# A nanobody against a TetR-type protein

The target is a TetR-type helix-turn-helix protein from Actinomycetes. The site is largely helical, with hydrophobic side chains bordered by acidic ones.

Target sequence: MGTRDRAMDAAVELLGSHGLRALTHRRIDVAAGLPQGSTSNHFRTRAQLLQGVVEHLVAMEQAVFDAEERPQSIDGLVDALCTFIDLATGAQRTVTAARLALFVEAIHDHQVRDVLARGREHMEEWAAETVQSVGLPEPVITARRVMWQVEGIILQRLALGGERLSAEAEASLRACLGSDD

Starting nanobody: EVQLVESGGGLVQPGGSLRLSCAASGFNFGSLVTAWFRQAPGKEREGVSGINLFSGTTYYADSVKGRFTISSDNAKNTVYLQMNSLRPEDTAVYYCARGSNWLLRGVPEEDFDYWGKGTLVTVSS

This is the structural model for those sequences.
């Protein structure tokens, strides 16, 4: 366990709770309980800090997905996706907000965009393998379609508030899977 | 569903050591934080220690700092609590808990959704 990782955990929390402007070396040191200057010893510039934060967040996401057991049925996959959406907009809201802030930054920051794109490719590969494992055709296209829908539902719930009926999310995901078995 | 199984509890003399284990299994989107709680007879359950399984970031309650060490073996999906210099006031049922948060914010009980059945630690002459 190192001070870099403690700083990056605190940085993701700050980003998700208070937005990109709150993300400074000093505030990270305070939030992480680290001596002044600790974060700048690892990340000398704001650009390096931001890249470190996005890399840390993407790595956390990959670790979570790599640790999950793969659903073995269409119903199991739909349940897993609905659970993921509920967690992302509930208990994991702070991390989701951090990810959305970085996606907006990626519009104008190609270094941030490249890291996020690599993470997305990993998730799409995981999803495609899952779609294939439950017997659905065209796993790459199907996985991409599902991920677009999941992202849309999450963005709407987090940014605009309001509840969506679980039945609507489930029906939308089934449609994306092309399941009419 | 996530299942947590604690082991390693028992009777030990003051000043002794025990190592608790928490083996996790099951489907588990989004859980990076595991913690140990304890409940002494007649007392409320309290957070003891926590660990972020990805970053290795740890938390310790003031009452156990320097005596207890939390660690993980992610390949075995197991978290450990090494308890040294045990005192009679450490006597409690120890529970492993896993939360839905990705970030360790101390170990408030409300952050944890999955609980083991507990393992008894008795520190007595």
């Amino acid at each position: 366990m190192g001070t870099r990782d403690r700083a990056m955990d605190a940085a993701v929390e700050l980003l998700g709770s208070h937005g990109l402007r709150a993300l400074t070396h000093r505030r990270i040191d305070v939030a992480a309980g680290l001596p002044q200057g600790s974060t700048s010893n690892h990340f000398r510039t704001r650009a390096q800090l931001l890249q470190g934060v996005v890399e840390h967040l993407v790595a956390m996401e990959q670790a979570v997905f790599d640790a999950e057991e793969r659903p073995q049925s269409i119903d199991g996959l739909v349940d897993a996706l609905c659970t993921f959406i509920d967690l992302a907009t509930g208990a994991q809201r702070t991390v989701t907000a951090a990810r959305l802030a970085l996606f907006v930054e990626a519009i104008h920051d190609h270094q941030v965009r490249d890291v996020l794109a690599r993470g997305r490719e990993h998730m799409e590969e995981w999803a495609a393998e899952t779609v294939q494992s439950v017997g659905l055709p065209e796993p790459v296209i199907t996985a991409r379609r599902v991920m677009w829908q999941v992202e849309g539902i999450i963005l709407q719930r987090l940014a605009l508030g309001g509840e969506r009926l679980s039945a609507e999310a489930e029906a939308s995901l089934r449609a994306c899977l092309g399941s009419d078995d | 569903e996530v299942q947590l199984v604690e082991s390693g509890g028992g009777l030990v003399q003051p000043g002794g050591s025990l190592r608790l284990s928490c083996a996790a299994s099951g489907f588990n989107f989004g859980s990076l934080v595991t913690a140990w709680f304890r409940q002494a007879p007649g007392k409320e359950r309290e957070g003891v220690s926590g660990i972020n399984l990805f970053s290795g970031t740890t938390y310790y309650a003031d009452s156990v700092k320097g005596r207890f060490t939390i660690s993980s073996d992610n390949a075995k999906n197991t978290v450990y609590l090494q308890m040294n210099s045990l005192r009679p006031e450490d006597t409690a049922v120890y529970y492993c808990a896993r939360g839905s948060n990705w970030l360790l914010r101390g170990v408030p009980e409300e952050d944890f959704d999955y609980w083991g059945k507990g393992t008894l630690v008795t520190v007595s002459s």

Structures and outcomes here are computed, not measured, with each effect judged from a predicted interface. Numbering runs sequentially along each chain, and all substitutions are in the binder.

## CDR2 and CDR3

Q: Thr57 hydrogen-bonds to target Asp9, Ser100's backbone bonds to target Gln92, and Trp102 covers a patch around target Met60. Would Thr57Val, Ser100Leu and Trp102Tyr tighten or loosen the grip?

A: Tighten it, in the prediction, making this the current lead. Val57 meets target Asp5 and Arg6, Leu100 adds target Leu87, and Tyr102 hydrogen-bonds to target Gln92. Extra packing may help, though no substitution can be credited alone.

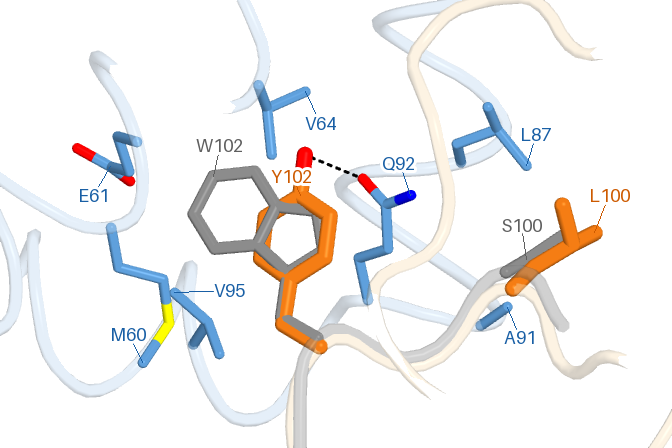
Trp102Tyr and Ser100Leu near target Met60, Leu87 and Gln92, with old side chains gray, new ones orange and target residues blue. Each close-up shows one of several predicted models, with close polar atoms joined by dashes; only those that persist from model to model count as bonds in the text.

Q: Arg105 forms a salt bridge with target Glu13. With Arg105Leu, would the complex be more or less stable?

A: Less stable, as modelled. Leucine still touches Glu13, so the lost charge pairing probably explains the drop.

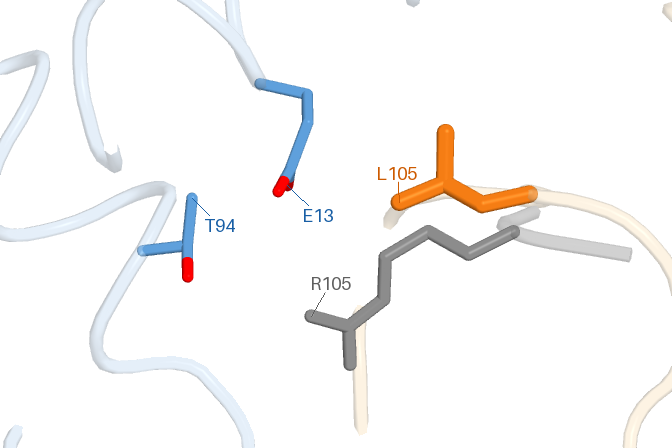
Arg105Leu beside target Glu13 and Thr94.

Q: Val57 touches target Asp5 and Arg6, Leu100 target Leu87, and Arg105 target Glu13. Are Val57Asn, Leu100Ser and Arg105Tyr an upgrade?

A: No, a large predicted downgrade. Asn57 hydrogen-bonds to target Asp9, which apparently cannot offset losing the salt bridge and the Leu87 contact.

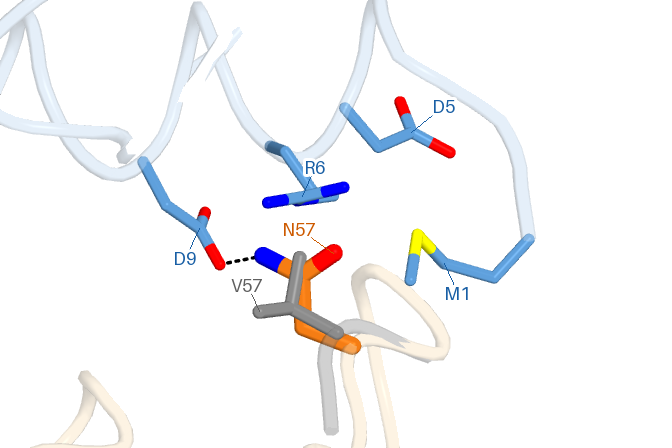
Val57Asn near target Asp5, Arg6 and Asp9.

Q: Leu103 nestles among target Asp9, Val12, Glu13, Met60 and Val95. Is the Leu103Glu variant a weaker or stronger partner?

A: Much weaker, the prediction suggests, with no reliable placement. A carboxylate probably suits neither the greasy neighbours nor the acidic ones.

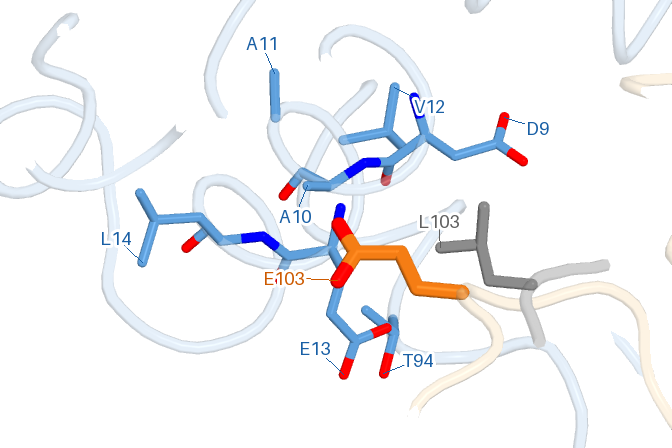
Leu103Glu laid onto the earlier pose, near target Asp9, Val12 and Glu13.

## Across the three loops

Q: Gly30's backbone bonds to target Glu68, while Phe54 and Tyr102 both touch target Met60. Would Gly30His, Phe54Met and Tyr102Asn help or hurt?

A: Hurt badly, by the computation, leaving the binding geometry uncertain. Removing two aromatic rings is a plausible cause.

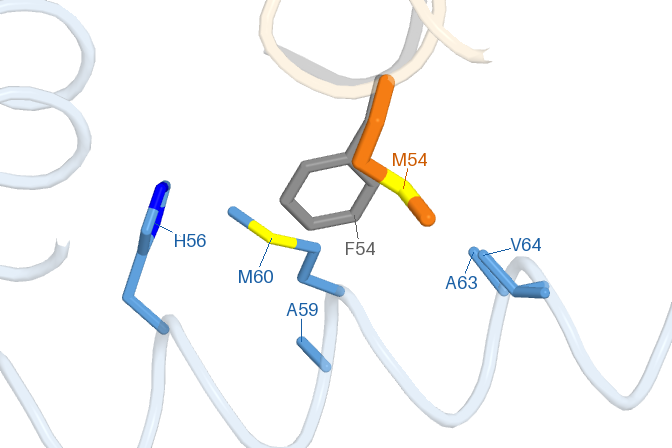
Phe54Met laid onto the earlier pose, near target His56, Met60 and Ala63.

Q: Phe54 lies against target His56 and Met60, Val57 against target Arg6, and Leu103 against target Val12. Is the binder improved by Phe54Leu, Val57Phe and Leu103Asn?

A: It appears not; predicted binding worsens sharply. No dependable complex emerges, but a polar residue at 103 is again a suspect.

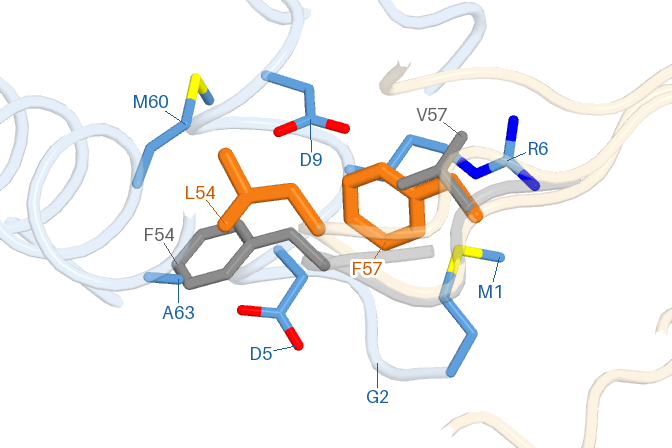
Phe54Leu and Val57Phe laid onto the earlier pose, near target Arg6 and Met60.

Q: Ser55 hydrogen-bonds to target Asp9, Leu100 touches target Leu87, and Leu103 reaches target Val95. Would Ser55Arg, Leu100Phe and Leu103Gly tighten or loosen the grip?

A: Loosen it greatly, as modelled, with no clear docking. Stripping away the side chain at 103 may leave a cavity.

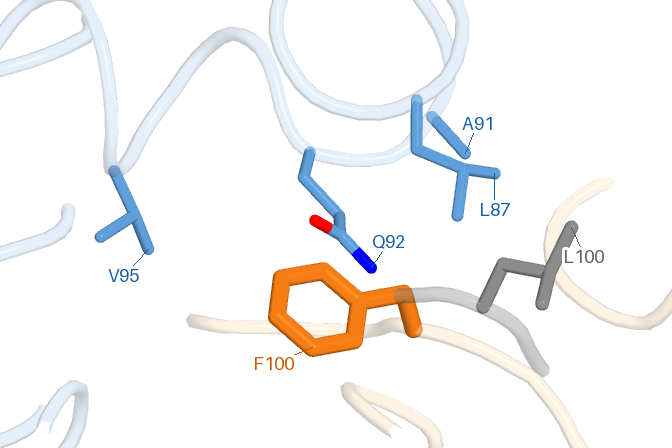
Leu100Phe laid onto the earlier pose, near target Leu87 and Gln92.

Q: Ser55 and Arg105 hold target Asp9 and Glu13, while Tyr102 covers target Val64 and Val95. With Ser55Tyr, Tyr102His and Arg105Ala, would the complex be more or less stable?

A: Far less stable, by prediction. The new contacts are unresolved, though alanine cannot keep the salt bridge, which likely contributes.

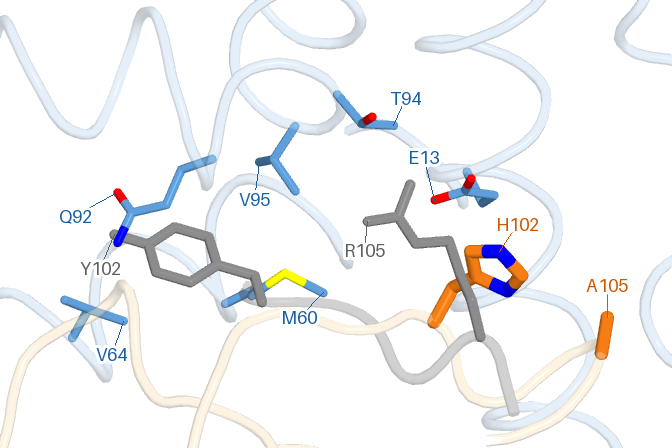
Tyr102His and Arg105Ala laid onto the earlier pose, near target Glu13 and Val64.

## CDR1 and the target's Val64 to Asp79

Q: Leu32 rests on target Met60 and Val64. Is Leu32Tyr an upgrade over the current lead?

A: No, a steep computed downgrade. Tyrosine hydrogen-bonds to Val64's backbone, but both it and binder Leu103 lose Met60. The ring may be too bulky here.

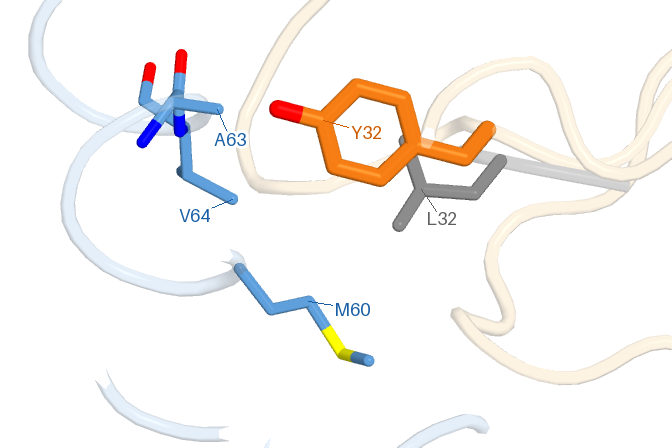
Leu32Tyr beside target Met60, Ala63 and Val64.

Q: Asn28 only grazes target Glu68 and Glu69. Is the Asn28Arg variant a weaker or stronger partner?

A: Stronger, the prediction suggests, and it becomes the current lead. Arginine forms salt bridges with target Glu68 and Asp79, although binder Leu103 loses target Met60. Its length and charge seem to suit this acidic edge.

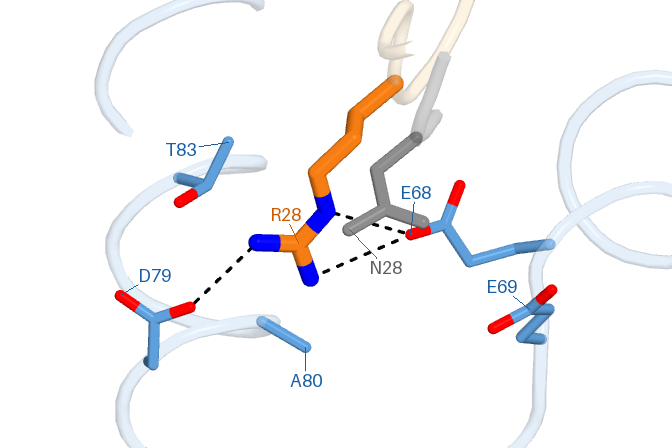
Asn28Arg near target Glu68, Asp79 and Thr83.

## Around the target's Asp9 and Glu13

Q: In this lead, Arg105 still pairs with target Glu13. Would Arg105Leu help or hurt now?

A: Hurt, as computed. Leucine touches target Ala10 and Glu13, but packing again seems a poor trade for a salt bridge.

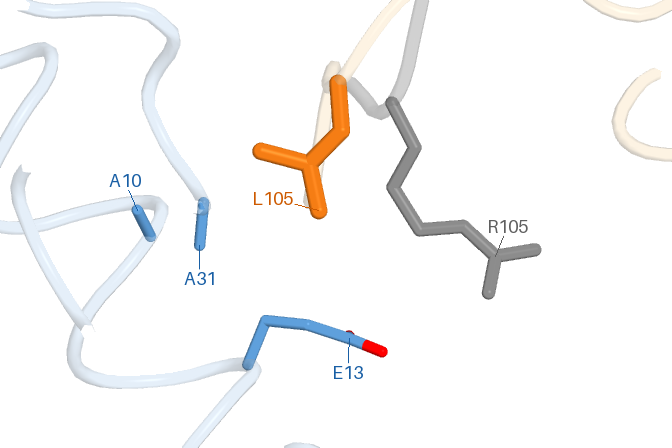
Arg105Leu near target Ala10 and Glu13.

Q: Ser31 has no steady contact, Asn101 brushes target Ala91 and Gln92, and Leu103 touches target Asp9, Val12, Glu13 and Val95. Is the binder improved by Ser31Gly, Asn101Ser and Leu103Phe?

A: It appears so in the model, and all three join the current lead. Phe103 gives up Asp9 but gains target Met60 and Thr94, while Tyr102 loses its hydrogen bond to Gln92. Gly31 and Ser101 hardly touch the target, so better filling by the ring is plausible, though untested alone.

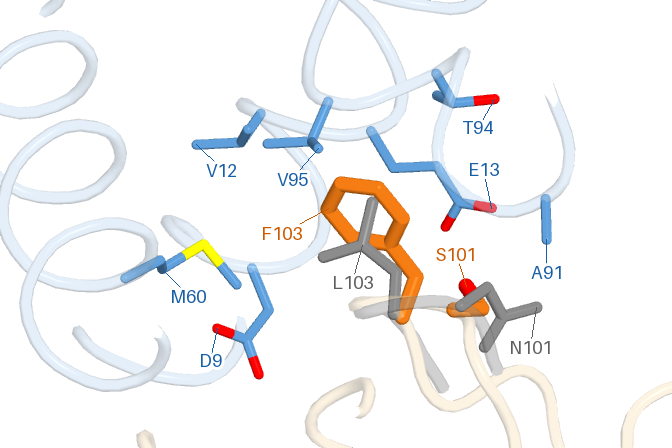
Leu103Phe and Asn101Ser near target Val12, Met60, Ala91 and Thr94.

Q: Asn52 makes only glancing contact with target Asp9 and Met60. Would Asn52Arg tighten or loosen the grip?

A: Loosen it considerably, by prediction. Arginine gains a salt bridge to Asp9, but binder Phe54, Val57 and Thr58 lose target His56, Asp5 and Met1, respectively. Making room for it probably displaces CDR2.

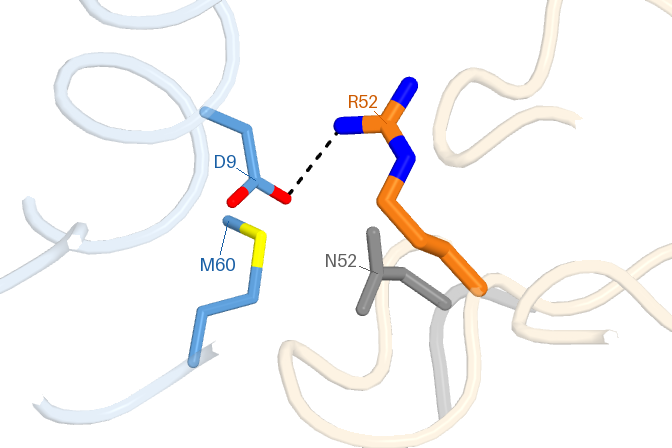
Asn52Arg beside target Asp9 and Met60.

## The target's Phe65 pocket and Met60 patch

Q: Phe29 sits among target Val64, Phe65, Glu68, Ala80 and Phe84, while Phe27 skims target Glu68 and Gly56 target Met1. With Phe27Tyr, Phe29Trp and Gly56Pro, would the complex be more or less stable?

A: Less stable, as modelled. Trp29 stays in the pocket and reaches target Thr83 and Leu87, while binder Thr58 loses Met1. The contacts don't clearly explain the decline.

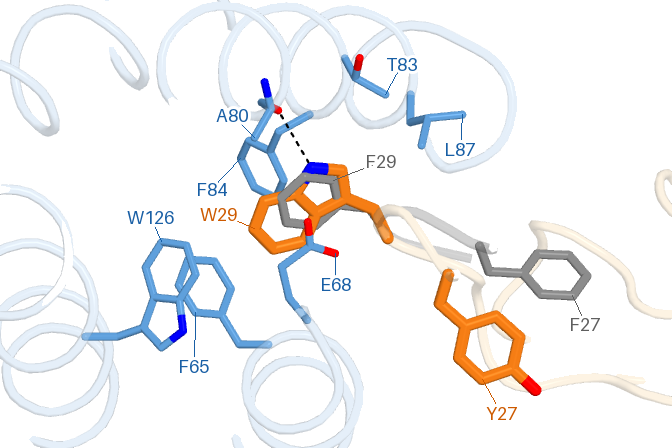
Phe29Trp and Phe27Tyr near target Phe65, Glu68 and Phe84.

Q: Phe29 fills that pocket, Phe27 skims its edge, and Leu32 touches target Met60 and Val64. Are Phe27Tyr, Phe29Val and Leu32Thr an upgrade?

A: No, a large predicted downgrade. Val29 and Thr32 scarcely reach the target, suggesting that both are too short.

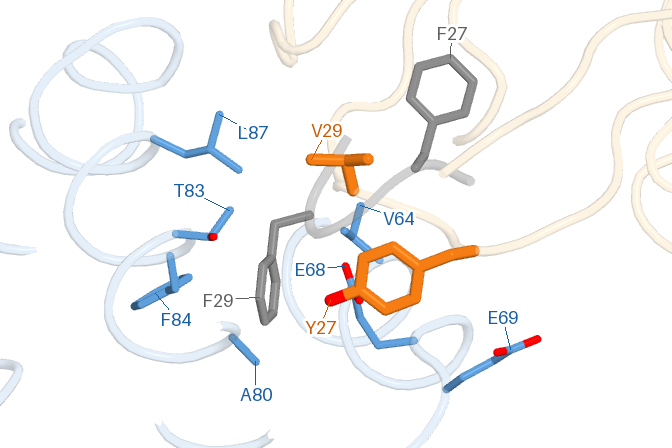
Phe29Val and Phe27Tyr near target Glu68, Thr83 and Leu87.

Q: Phe29 contacts target Phe65; Phe54 spans target His56, Ala59, Met60 and Ala63; and Leu100 meets target Leu87 and Ala91. Do Phe29Tyr, Phe54Val and Leu100Gln make a weaker or stronger partner?

A: Much weaker, the computation suggests. Tyr29 and Gln100 remain engaged, but Val54 keeps only Met60, so its smaller footprint may be to blame.

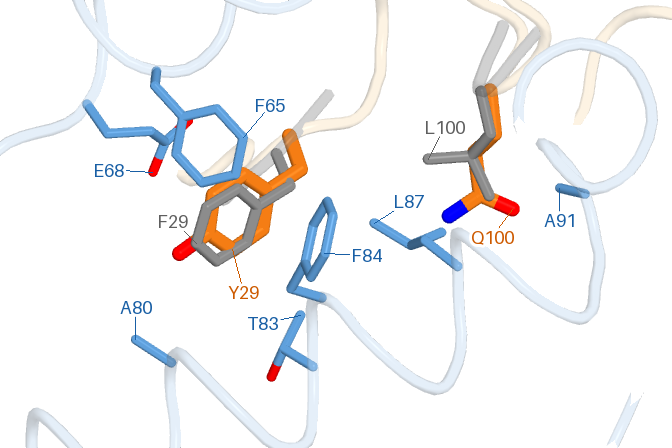
Phe29Tyr and Leu100Gln near target Phe65, Leu87 and Ala91.

Q: Arg28 now engages target Asp79 and Thr83, Val57 target Asp5 and Arg6, and Tyr102 the target's Met60 patch. Would Arg28Tyr, Val57Ser and Tyr102Ser help or hurt?

A: Hurt severely, by prediction, with no trustworthy arrangement. Giving up both charge pairing and packing is the likely cost.

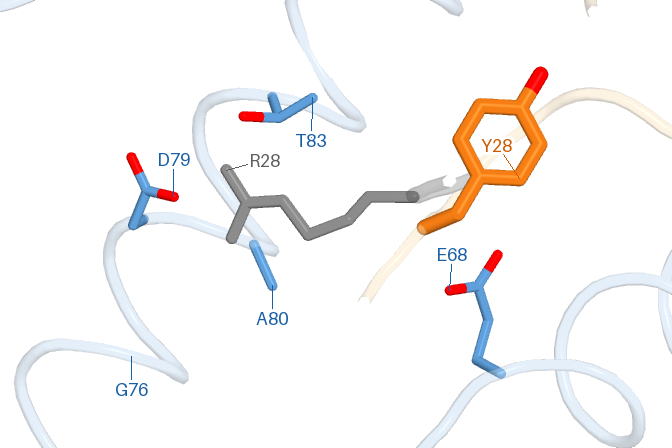
Arg28Tyr near target Glu68, Asp79 and Thr83.

Q: Phe29 occupies the target's Phe65 pocket, Ser55 bonds to target Asp9, and Tyr102 covers target Met60 and Val95. Is the binder improved by Phe29Leu, Ser55Ile and Tyr102Leu?

A: It appears not; computed binding is far worse, and the nanobody finds no convincing position. Greasiness alone may not replace two rings and a hydroxyl.

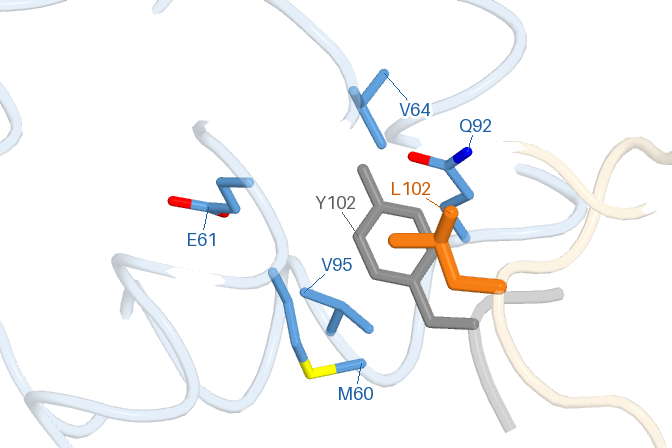
Tyr102Leu near target Met60, Val64 and Val95.

## What this target wants

The best design comes from round 12 and is predicted to bind far better than the start. It carries Asn28Arg, Ser31Gly, Thr57Val, Ser100Leu, Asn101Ser, Trp102Tyr and Leu103Phe.

Final nanobody: EVQLVESGGGLVQPGGSLRLSCAASGFRFGGLVTAWFRQAPGKEREGVSGINLFSGVTYYADSVKGRFTISSDNAKNTVYLQMNSLRPEDTAVYYCARGLSYFLRGVPEEDFDYWGKGTLVTVSS

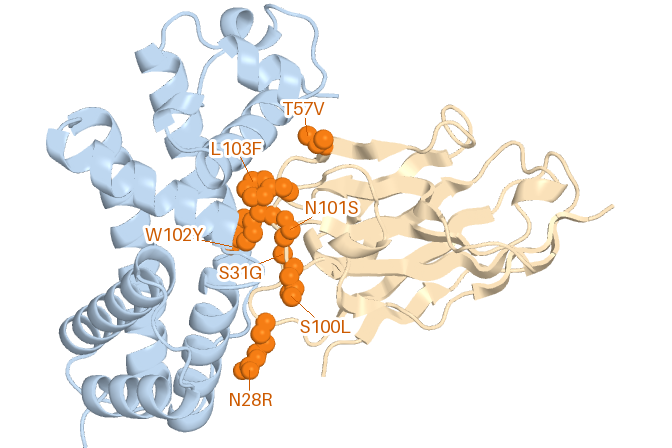
The final complex, with the target pale blue, the binder pale orange and side chains that differ from the start as orange spheres.

The predictions favor an aromatic core: binder Phe29 against target Phe65 and Phe84, and binder Phe54, Tyr102 and Phe103 around target Met60. Aliphatic side chains support it, with Leu32 on target Val64, Val57 on target Arg6, and Leu100 on target Leu87. Most of these preferences are inferred from grouped substitutions.

At the acidic rim, they favor Arg28 facing target Asp79 and Arg105 facing target Glu13, both backed by single substitutions. The best design also keeps the small, polar Ser55 bonded to target Asp9.

They disfavor negative charge at 103, tyrosine at 32 and, less certainly, smaller replacements for the core rings. Arginine at 52 is also one to avoid: a new salt bridge seems to pay only where the surrounding packing largely survives.